Scientist: The site on this target, a peptidase inhibitor of family I36 from Amycolatopsis, mixes acidic, basic and aromatic side chains. A binder has to cover the greasy surfaces without leaving buried charges unpaired. How does a nanobody manage that?

The target, possibly one domain of the protein, is: MFVMLLGTASLVAAPSTANADASCPYLRLCIWDGFNYNGAKEYLFECKLINIGEFGWSDRTKSFKNNQSPGTVATFFNWDGQKWVYLDRSVAPGFIPVVNFPIRTTDAIQVC

The starting nanobody is: QVQLVESGGGLVRTGGSLRLSCAASGSISSIQSTKWYRQAPGLQREWIATIFSDGDTYYASSVEGRFTGSRENEETVYLYLNNLEPEDTAVYYCEVRYRGSKRSYWGQGTQVTVSS

Co-folded model of the target and the binder:
């Protein structure tokens, strides 16, 4: 009689830390709430419009790395109460340690 | 719950000044940003200013140099409107985003009318 024991593995959300890891894995779009890749970090990898406000990230983006396959376009949007408003776009690779002001207001990202 | 009240609008002559306020009550958490928009009849809503919690402020080019935003305290932000022109006539709205919140909050608007 064989008993397979699945160990209790807790899925740990990306650690909330005061010091962000500045790395961004290939095929990811990474956003930070501090300049120069500091502060909390979030990883985006699904090729769709992602409402980052659903994760509490609205108005928090201060730096980003678009480390998707070369030529991949990420597009940043703000919600103005009525519609998505285009802010800016990044063509991979795009590593921006200090975002332009409009990107600080991002509410959603079309990741690719 | 969270309520936002804009006030300070009114009728003013060209070249005049007004001070708008955005007062938030019923806070959920710390405020991440306060934004000002305006909408004139028949036009789309226009962003005009953002005041972030870290003190940074930004303005649309149409108002830069004439409008100034400042945070009075955790609940209240002012927008100083100087050198007003008839083209500034609109309903002015504030929007507040709380840190970690899934939504933004909007006031009902305050009317600014600039006569020539």
């Amino acid at each position: 009689m064989f008993v397979m024991l699945l160990g209790t593995a807790s899925l740990v959300a990306a650690p909330s830390t005061a010091n962000a890891d500045a790395s961004c894995p290939y095929l990811r779009l990474c956003i930070w709430d501090g300049f120069n890749y500091n502060g909390a970090k979030e990883y985006l990898f699904e090729c769709k419009l992602i409402n980052i406000g659903e994760f509490g990230w609205s108005d928090r983006t201060k730096s980003f790395k678009n480390n998707q396959s070369p030529g991949t376009v990420a597009t940043f949007f703000n919600w103005d109460g009525q519609k998505w408003v285009y802010l800016d776009r990044s063509v991979a690779p795009g590593f921006i340690p200090v975002v332009n002001f409009p990107i600080r207001t991002t509410d959603a990202i079309q990741v690719c | 719950q969270v309520q936002l009240v804009e006030s300070g609008g009114g009728l003013v002559r060209t070249g005049g000044s007004l001070r708008l306020s955005c007062a938030a009550s019923g806070s959920i958490s710390s405020i991440q940003s306060t934004k000002w928009y305006r909408q004139a009849p028949g036009l789309q809503r226009e962003w005009i200013a953002t005041i972030f919690s870290d003190g940074d402020t930004y303005y649309a080019s149409s108002v830069e140099g004439r409008f100034t935003g400042s945070r009075e305290n955790e609940e209240t932000v002012y927008l100083y409107l100087n050198n007003l022109e008839p083209e500034d006539t609109a309903v002015y709205y504030c929007e507040v985003r709380y840190r970690g919140s899934k939504r933004s909050y909007w006031g009902q608007g305050t009317q600014v009318t600039v006569s020539s």

Colleague: Every structure and outcome here reflects a computed view of the interface, not a laboratory measurement. Numbering runs sequentially along each chain, without an antibody scheme. Each candidate is built on the best design so far, the reference, and compared with it. The first reference is the starting nanobody, which has no reliable placement on the target.

Scientist: Is binding enhanced by Phe52His, Asp54Ser and Tyr58Met together, in the binder's CDR2 loop?

Colleague: No, it is predicted to be diminished. Neither design docks convincingly, so contacts cannot explain why.

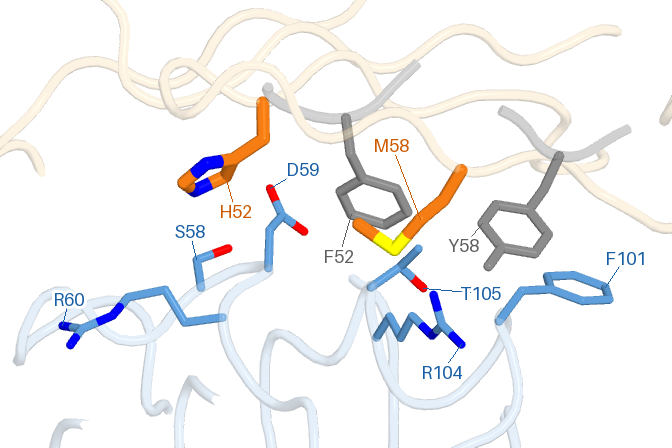
Phe52His and Tyr58Met are shown with target Asp59, Phe101 and Arg104, with old side chains gray, new ones orange and target residues blue. In every panel, a dashed line is a polar contact in that particular model; the description keeps to bonds found in a majority of the models.

Scientist: Is Tyr58Thr alone likely to strengthen binding?

Colleague: No, it probably weakens it, by prediction. A small polar side chain replaces the ring, and the placement stays uncertain.

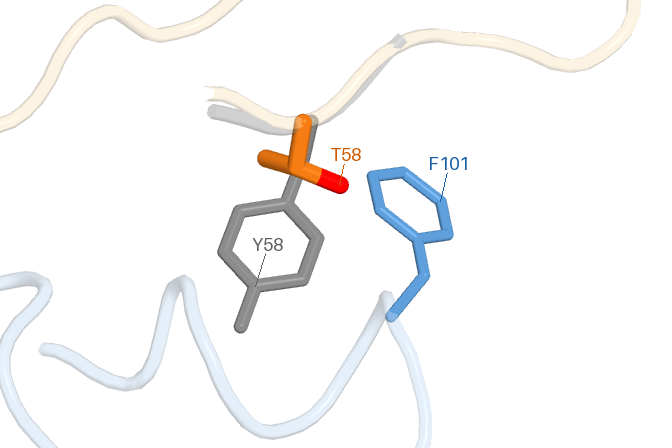
Tyr58Thr is shown with target Phe101, the old binder overlaid on the new pose.

Scientist: Is Lys35Leu in CDR1, with Asp54Glu and Tyr58Phe, an improvement or a regression?

Colleague: A predicted regression. It removes a positive charge and a hydroxyl and lengthens an acid, but no single edit can be blamed.

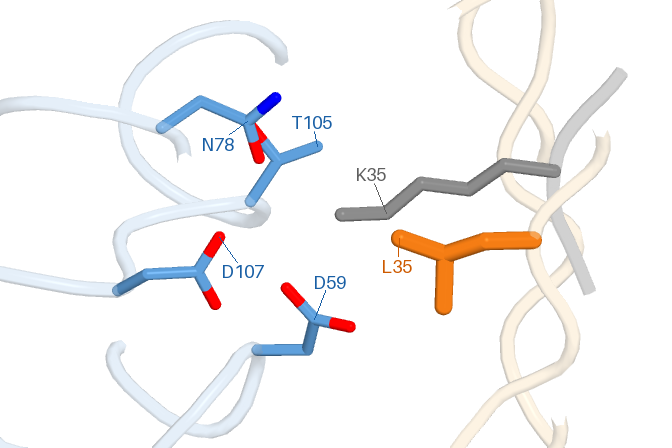
Lys35Leu is shown with target Asp59, Asn78, Thr105 and Asp107.

Scientist: Does Tyr58Asn enhance binding?

Colleague: No, predicted binding is diminished. With an amide in place of the ring, there are still no dependable contacts to interpret.

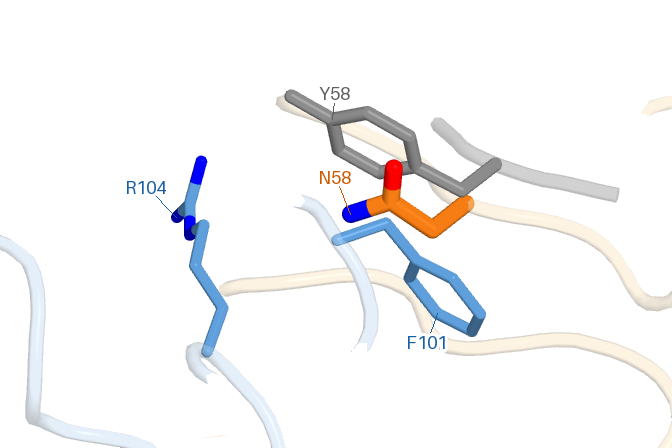
Tyr58Asn is shown with target Phe101 and Arg104.

Scientist: Are Asp56Asn and Tyr58Ser, with Arg99Pro in CDR3, likely to strengthen binding?

Colleague: No, they are expected to weaken it. Two charges disappear and proline restricts the backbone, but without a settled pose the cause is unclear.

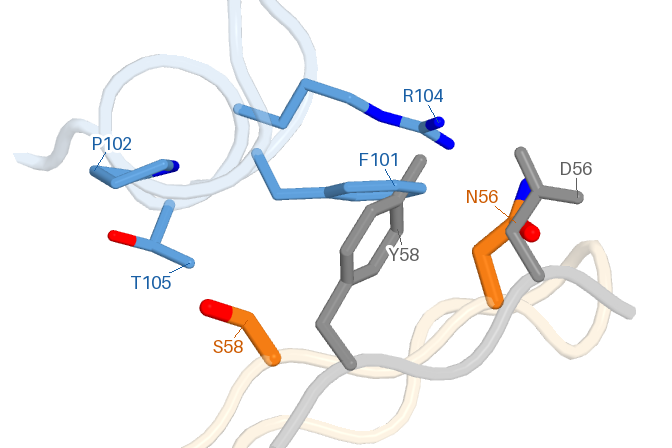
Tyr58Ser and Asp56Asn are shown with target Phe101, Pro102, Arg104 and Thr105.

Scientist: Is Thr50His in CDR2 an improvement or a regression?

Colleague: A regression, as modelled. Histidine is bulkier, though the placement is too doubtful to infer a clash.

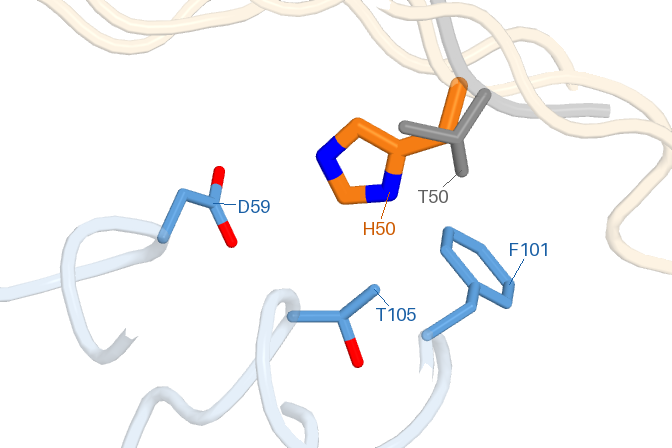
Thr50His is shown with target Asp59, Phe101 and Thr105.

Scientist: Is binding enhanced by Asp54Trp?

Colleague: No, computed binding is diminished. Trading the acid for a large aromatic ring leaves the docking unresolved.

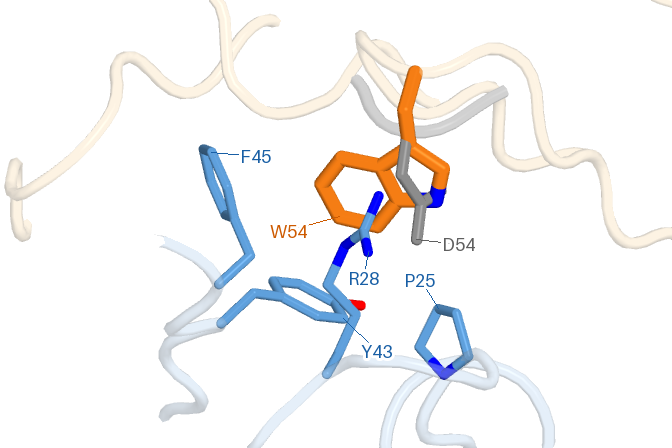
Asp54Trp is shown with target Pro25, Arg28, Tyr43 and Phe45, the old binder overlaid on the new pose.

Scientist: Are Phe52Tyr, Arg99Gln and Lys102Arg likely to strengthen binding?

Colleague: No, they probably weaken it, according to the prediction. No trustworthy contacts account for that, and the starting nanobody remains the reference.

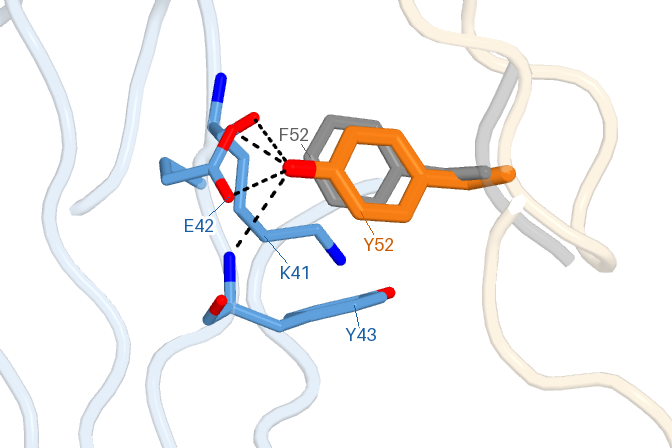
Phe52Tyr is shown with target Lys41, Glu42 and Tyr43, the old binder overlaid on the new pose.

Scientist: Is Arg97Lys in CDR3 an improvement or a regression?

Colleague: A predicted improvement, and it becomes the reference. A well-defined pose now emerges, in which binder Lys97 rests against target Ser58 and Asp59 and forms salt bridges with target Asp59 and Asp107. Arginine is positive too, so lysine's smaller charged tip may simply fit better between these acids.

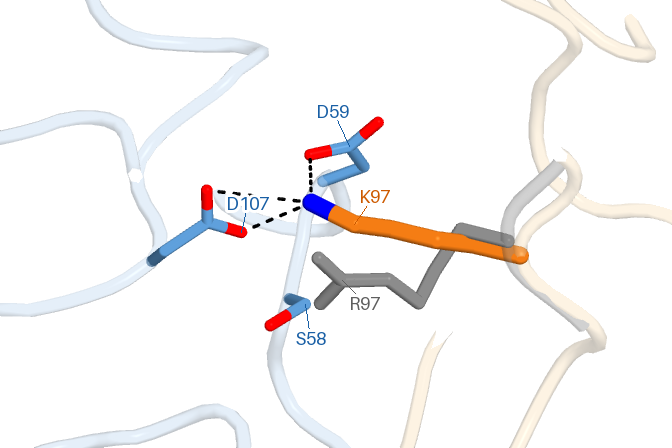
Arg97Lys is shown with target Ser58, Asp59 and Asp107.

Scientist: Is binding enhanced by Ser33Glu in CDR1, with Asp56Phe and Tyr58Phe?

Colleague: No, it is predicted to be greatly diminished. In the reference, binder Ser33 touches and hydrogen-bonds to target Asp59, binder Asp56 pairs with target Arg104, and binder Tyr58 lies against target Phe101. The candidate loses that defined pose. Putting an acid beside an acid while removing a salt bridge plausibly hurts, though the effects cannot be separated.

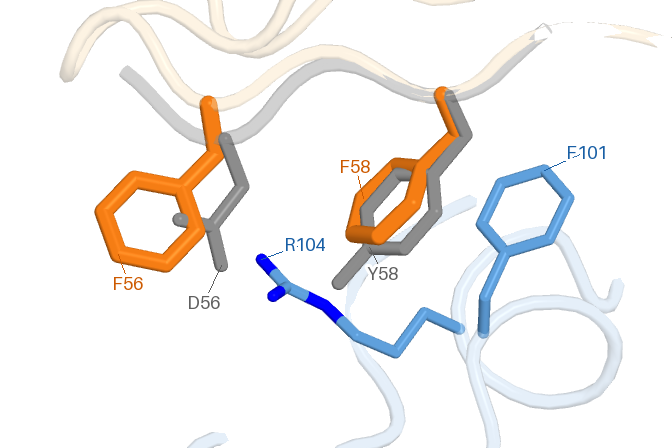
Asp56Phe and Tyr58Phe are shown with target Phe101 and Arg104, the candidate overlaid on the earlier pose.

Scientist: Is Gln32Ile in CDR1 likely to strengthen binding?

Colleague: Yes, that is the prediction, and the edit is kept. The glutamine hydrogen-bonds to the backbone of target Asp59, whereas isoleucine nestles against target Asp59 and Arg60. Binder Ser33 stops packing against that aspartate. Charged residues have nonpolar carbons too, and covering them may outweigh these losses.

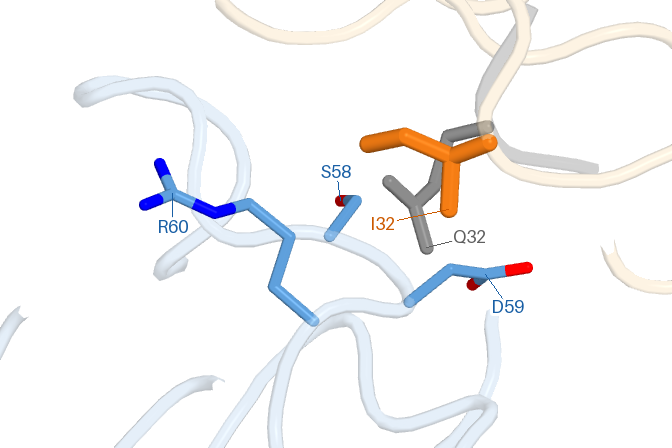
Gln32Ile is shown with target Ser58, Asp59 and Arg60.

Scientist: Are Ser101Ala, Lys102Asn and Arg103Asn in CDR3 an improvement or a regression?

Colleague: A large predicted improvement, and all three carry forward. Binder Ser101 only grazes target Gly53 and Gly56, while alanine sits against target Phe55. Binder Asn102 keeps lysine's contact with target Glu54 and adds a hydrogen bond between its backbone and that of target Gly53. Binder position 103 has no consistent contact either way. Elsewhere, framework Arg45 gains a hydrogen bond to the backbone of target Asp80. The loop seems better seated, but the credit belongs to the set.

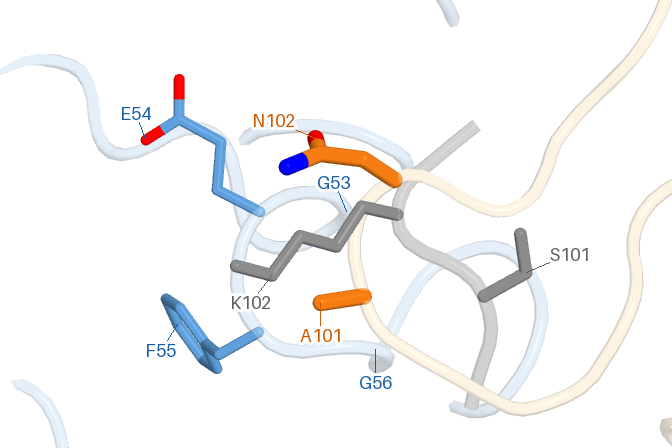
Ser101Ala and Lys102Asn are shown with target Gly53, Glu54, Phe55 and Gly56.

Scientist: Is binding enhanced by Ile32Val, Phe52Met and Asp54Lys?

Colleague: No, modelled binding falls sharply, and the placement becomes uncertain. In the reference, binder Ile32 contacts target Asp59 and Arg60, binder Phe52 lies against target Phe101 and Arg104, and binder Asp54 forms salt bridges with target Lys62 and Arg104. Lysine could repel those two bases, although altered packing may also contribute.

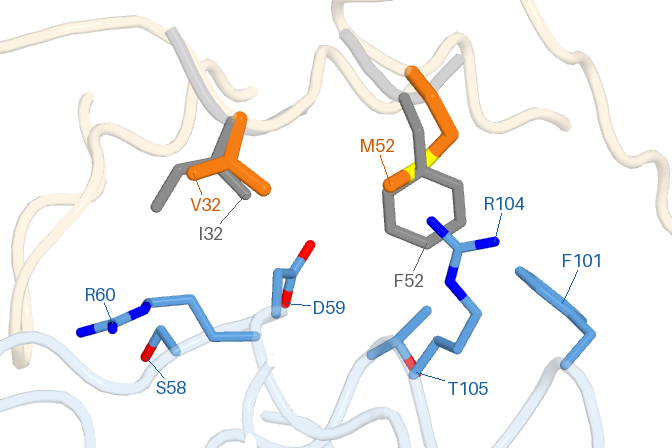
Ile32Val and Phe52Met are shown with target Asp59, Arg60, Phe101 and Arg104, the candidate overlaid on the earlier pose.

Scientist: Are Phe52His, Asp56Asn and Tyr58Lys likely to strengthen binding?

Colleague: No, they are expected to weaken it greatly, and no dependable pose remains. They replace both rings that meet target Phe101 and neutralize a partner of target Arg104. A more polar, more positive surface probably suits that patch poorly.

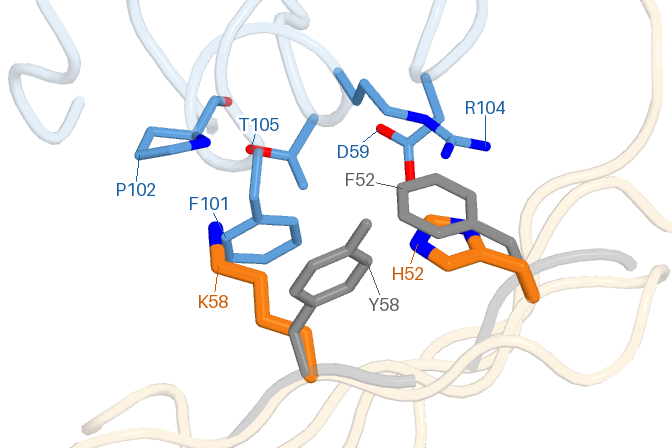
Phe52His and Tyr58Lys are shown with target Phe101 and Arg104, the candidate overlaid on the earlier pose.

Scientist: Is Phe52Glu alone an improvement or a regression?

Colleague: A large predicted regression, with the docking unresolved. An acid might seem a good partner for target Arg104, but it apparently cannot replace the ring's packing against that arginine and target Phe101.

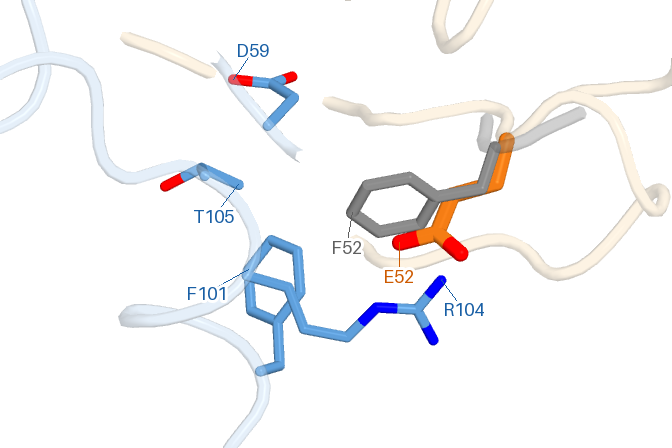
Phe52Glu is shown with target Asp59, Phe101 and Arg104, the candidate overlaid on the earlier pose.

Scientist: Does Phe52Gly enhance binding?

Colleague: No, predicted binding is greatly diminished, and the pose is again unreliable. Glycine removes the side chain without adding charge, which suggests that losing the ring is itself costly, though extra flexibility could matter too.

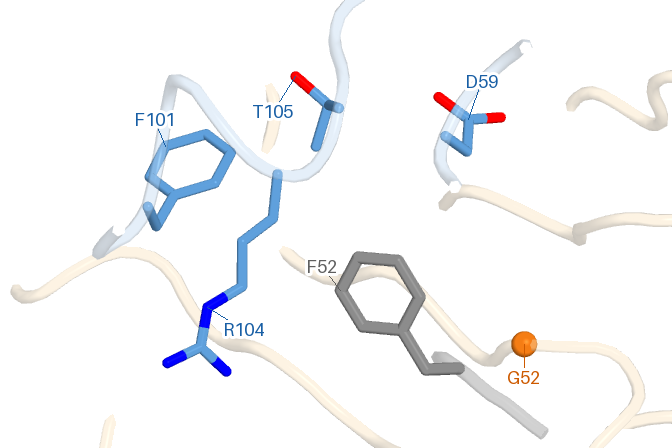
Phe52Gly is shown with target Asp59, Phe101, Arg104 and Thr105.

Scientist: Is Asp54Glu alone likely to strengthen binding?

Colleague: Yes, it is predicted to, and it joins the reference. Both acids form salt bridges with target Lys62 and Arg104, so the partners alone do not explain the gain. Glutamate's extra methylene may let it reach them more comfortably. The earlier losing candidate with this edit has two other edits and a different background, so a combination can hide a useful change.

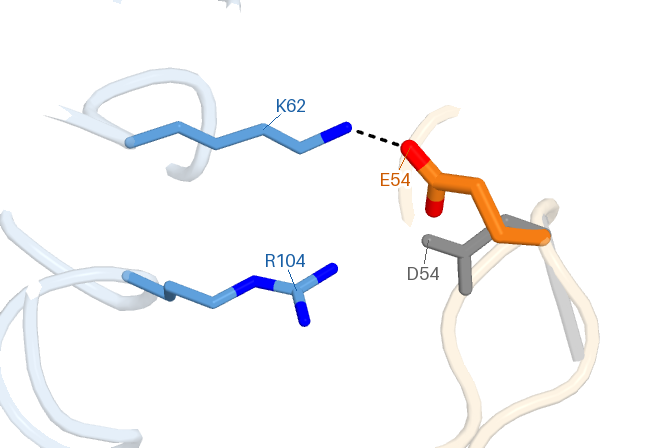
Asp54Glu is shown with target Lys62 and Arg104.

Scientist: Are Phe52Tyr, Asp56Glu and Tyr58Trp an improvement or a regression?

Colleague: A large regression, as computed. Binder Glu56 keeps the salt bridge to target Arg104, and binder Trp58 still meets target Phe101. Binder Tyr52 retains contact with that arginine but loses the phenylalanine. All three side chains grow, so the patch may have little room to spare, but no edit is isolated.

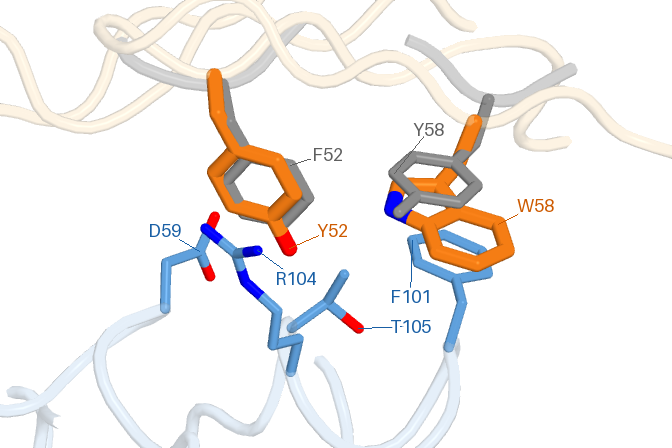
Phe52Tyr and Tyr58Trp are shown with target Asp59, Phe101, Arg104 and Thr105.

Scientist: Is binding enhanced by Tyr58Leu?

Colleague: No, it is predicted to drop steeply. Tyrosine rests against target Phe101, while the leucine candidate has no convincing placement. Since threonine and asparagine also fare worse here, neither greasiness nor polarity alone seems to replace tyrosine's flat ring.

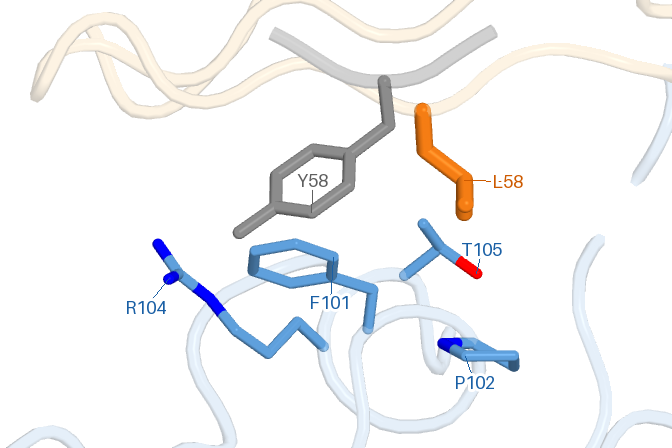
Tyr58Leu is shown with target Phe101, Pro102, Arg104 and Thr105.

Scientist: Which design comes out best overall?

Colleague: The one carrying Gln32Ile, Asp54Glu, Arg97Lys, Ser101Ala, Lys102Asn and Arg103Asn. It is predicted to be far better than the start, with a confidently modelled interface.

Its sequence is: QVQLVESGGGLVRTGGSLRLSCAASGSISSIISTKWYRQAPGLQREWIATIFSEGDTYYASSVEGRFTGSRENEETVYLYLNNLEPEDTAVYYCEVKYRGANNSYWGQGTQVTVSS

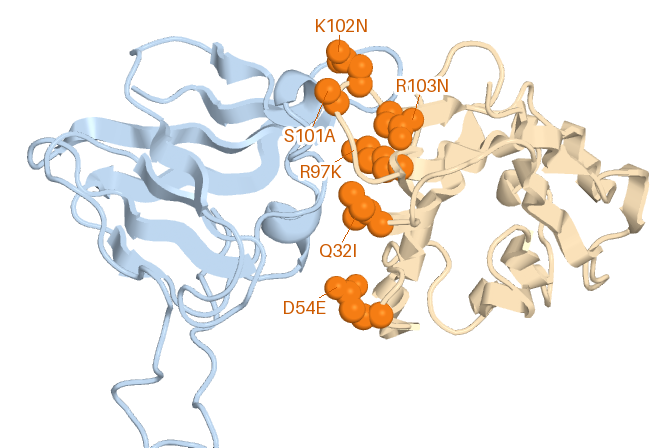
The final complex is shown with the target pale blue, the binder pale orange and side chains that differ from the start as orange spheres.

Scientist: So what does this target want from a binder?

Colleague: The predictions favor matching charge patch by patch. Binder Lys97 pairs with target Asp59 and Asp107, while binder Lys35 adds a salt bridge and Ser33 a hydrogen bond to that same Asp59. The basic patch calls for acids: binder Glu54 for target Lys62 and Arg104, and binder Asp56 for that arginine. Binder Arg99 pairs with target Asp33, though it sits near the like charge of target Arg60.

They also favor close packing. Binder Phe52 and Tyr58, supported by Trp47 and Thr50, gather around target Phe101. Binder Ile32 covers target Asp59 and Arg60. In CDR3, small Ala101 meets target Phe55 and the backbone of Asn102 bonds to target Gly53, both favored as a set with binder Asn103. Framework Tyr37, Gln39, Arg45 and Trp106 extend the interface along the target stretch from Asn78 to Gln82, though no candidate varies them.

The predictions disfavor removing the rings at binder positions 52 and 58. Less certainly, since the evidence comes mostly from combined edits, they disfavor enlarging those rings, losing the CDR2 acids or placing an acid beside target Asp59.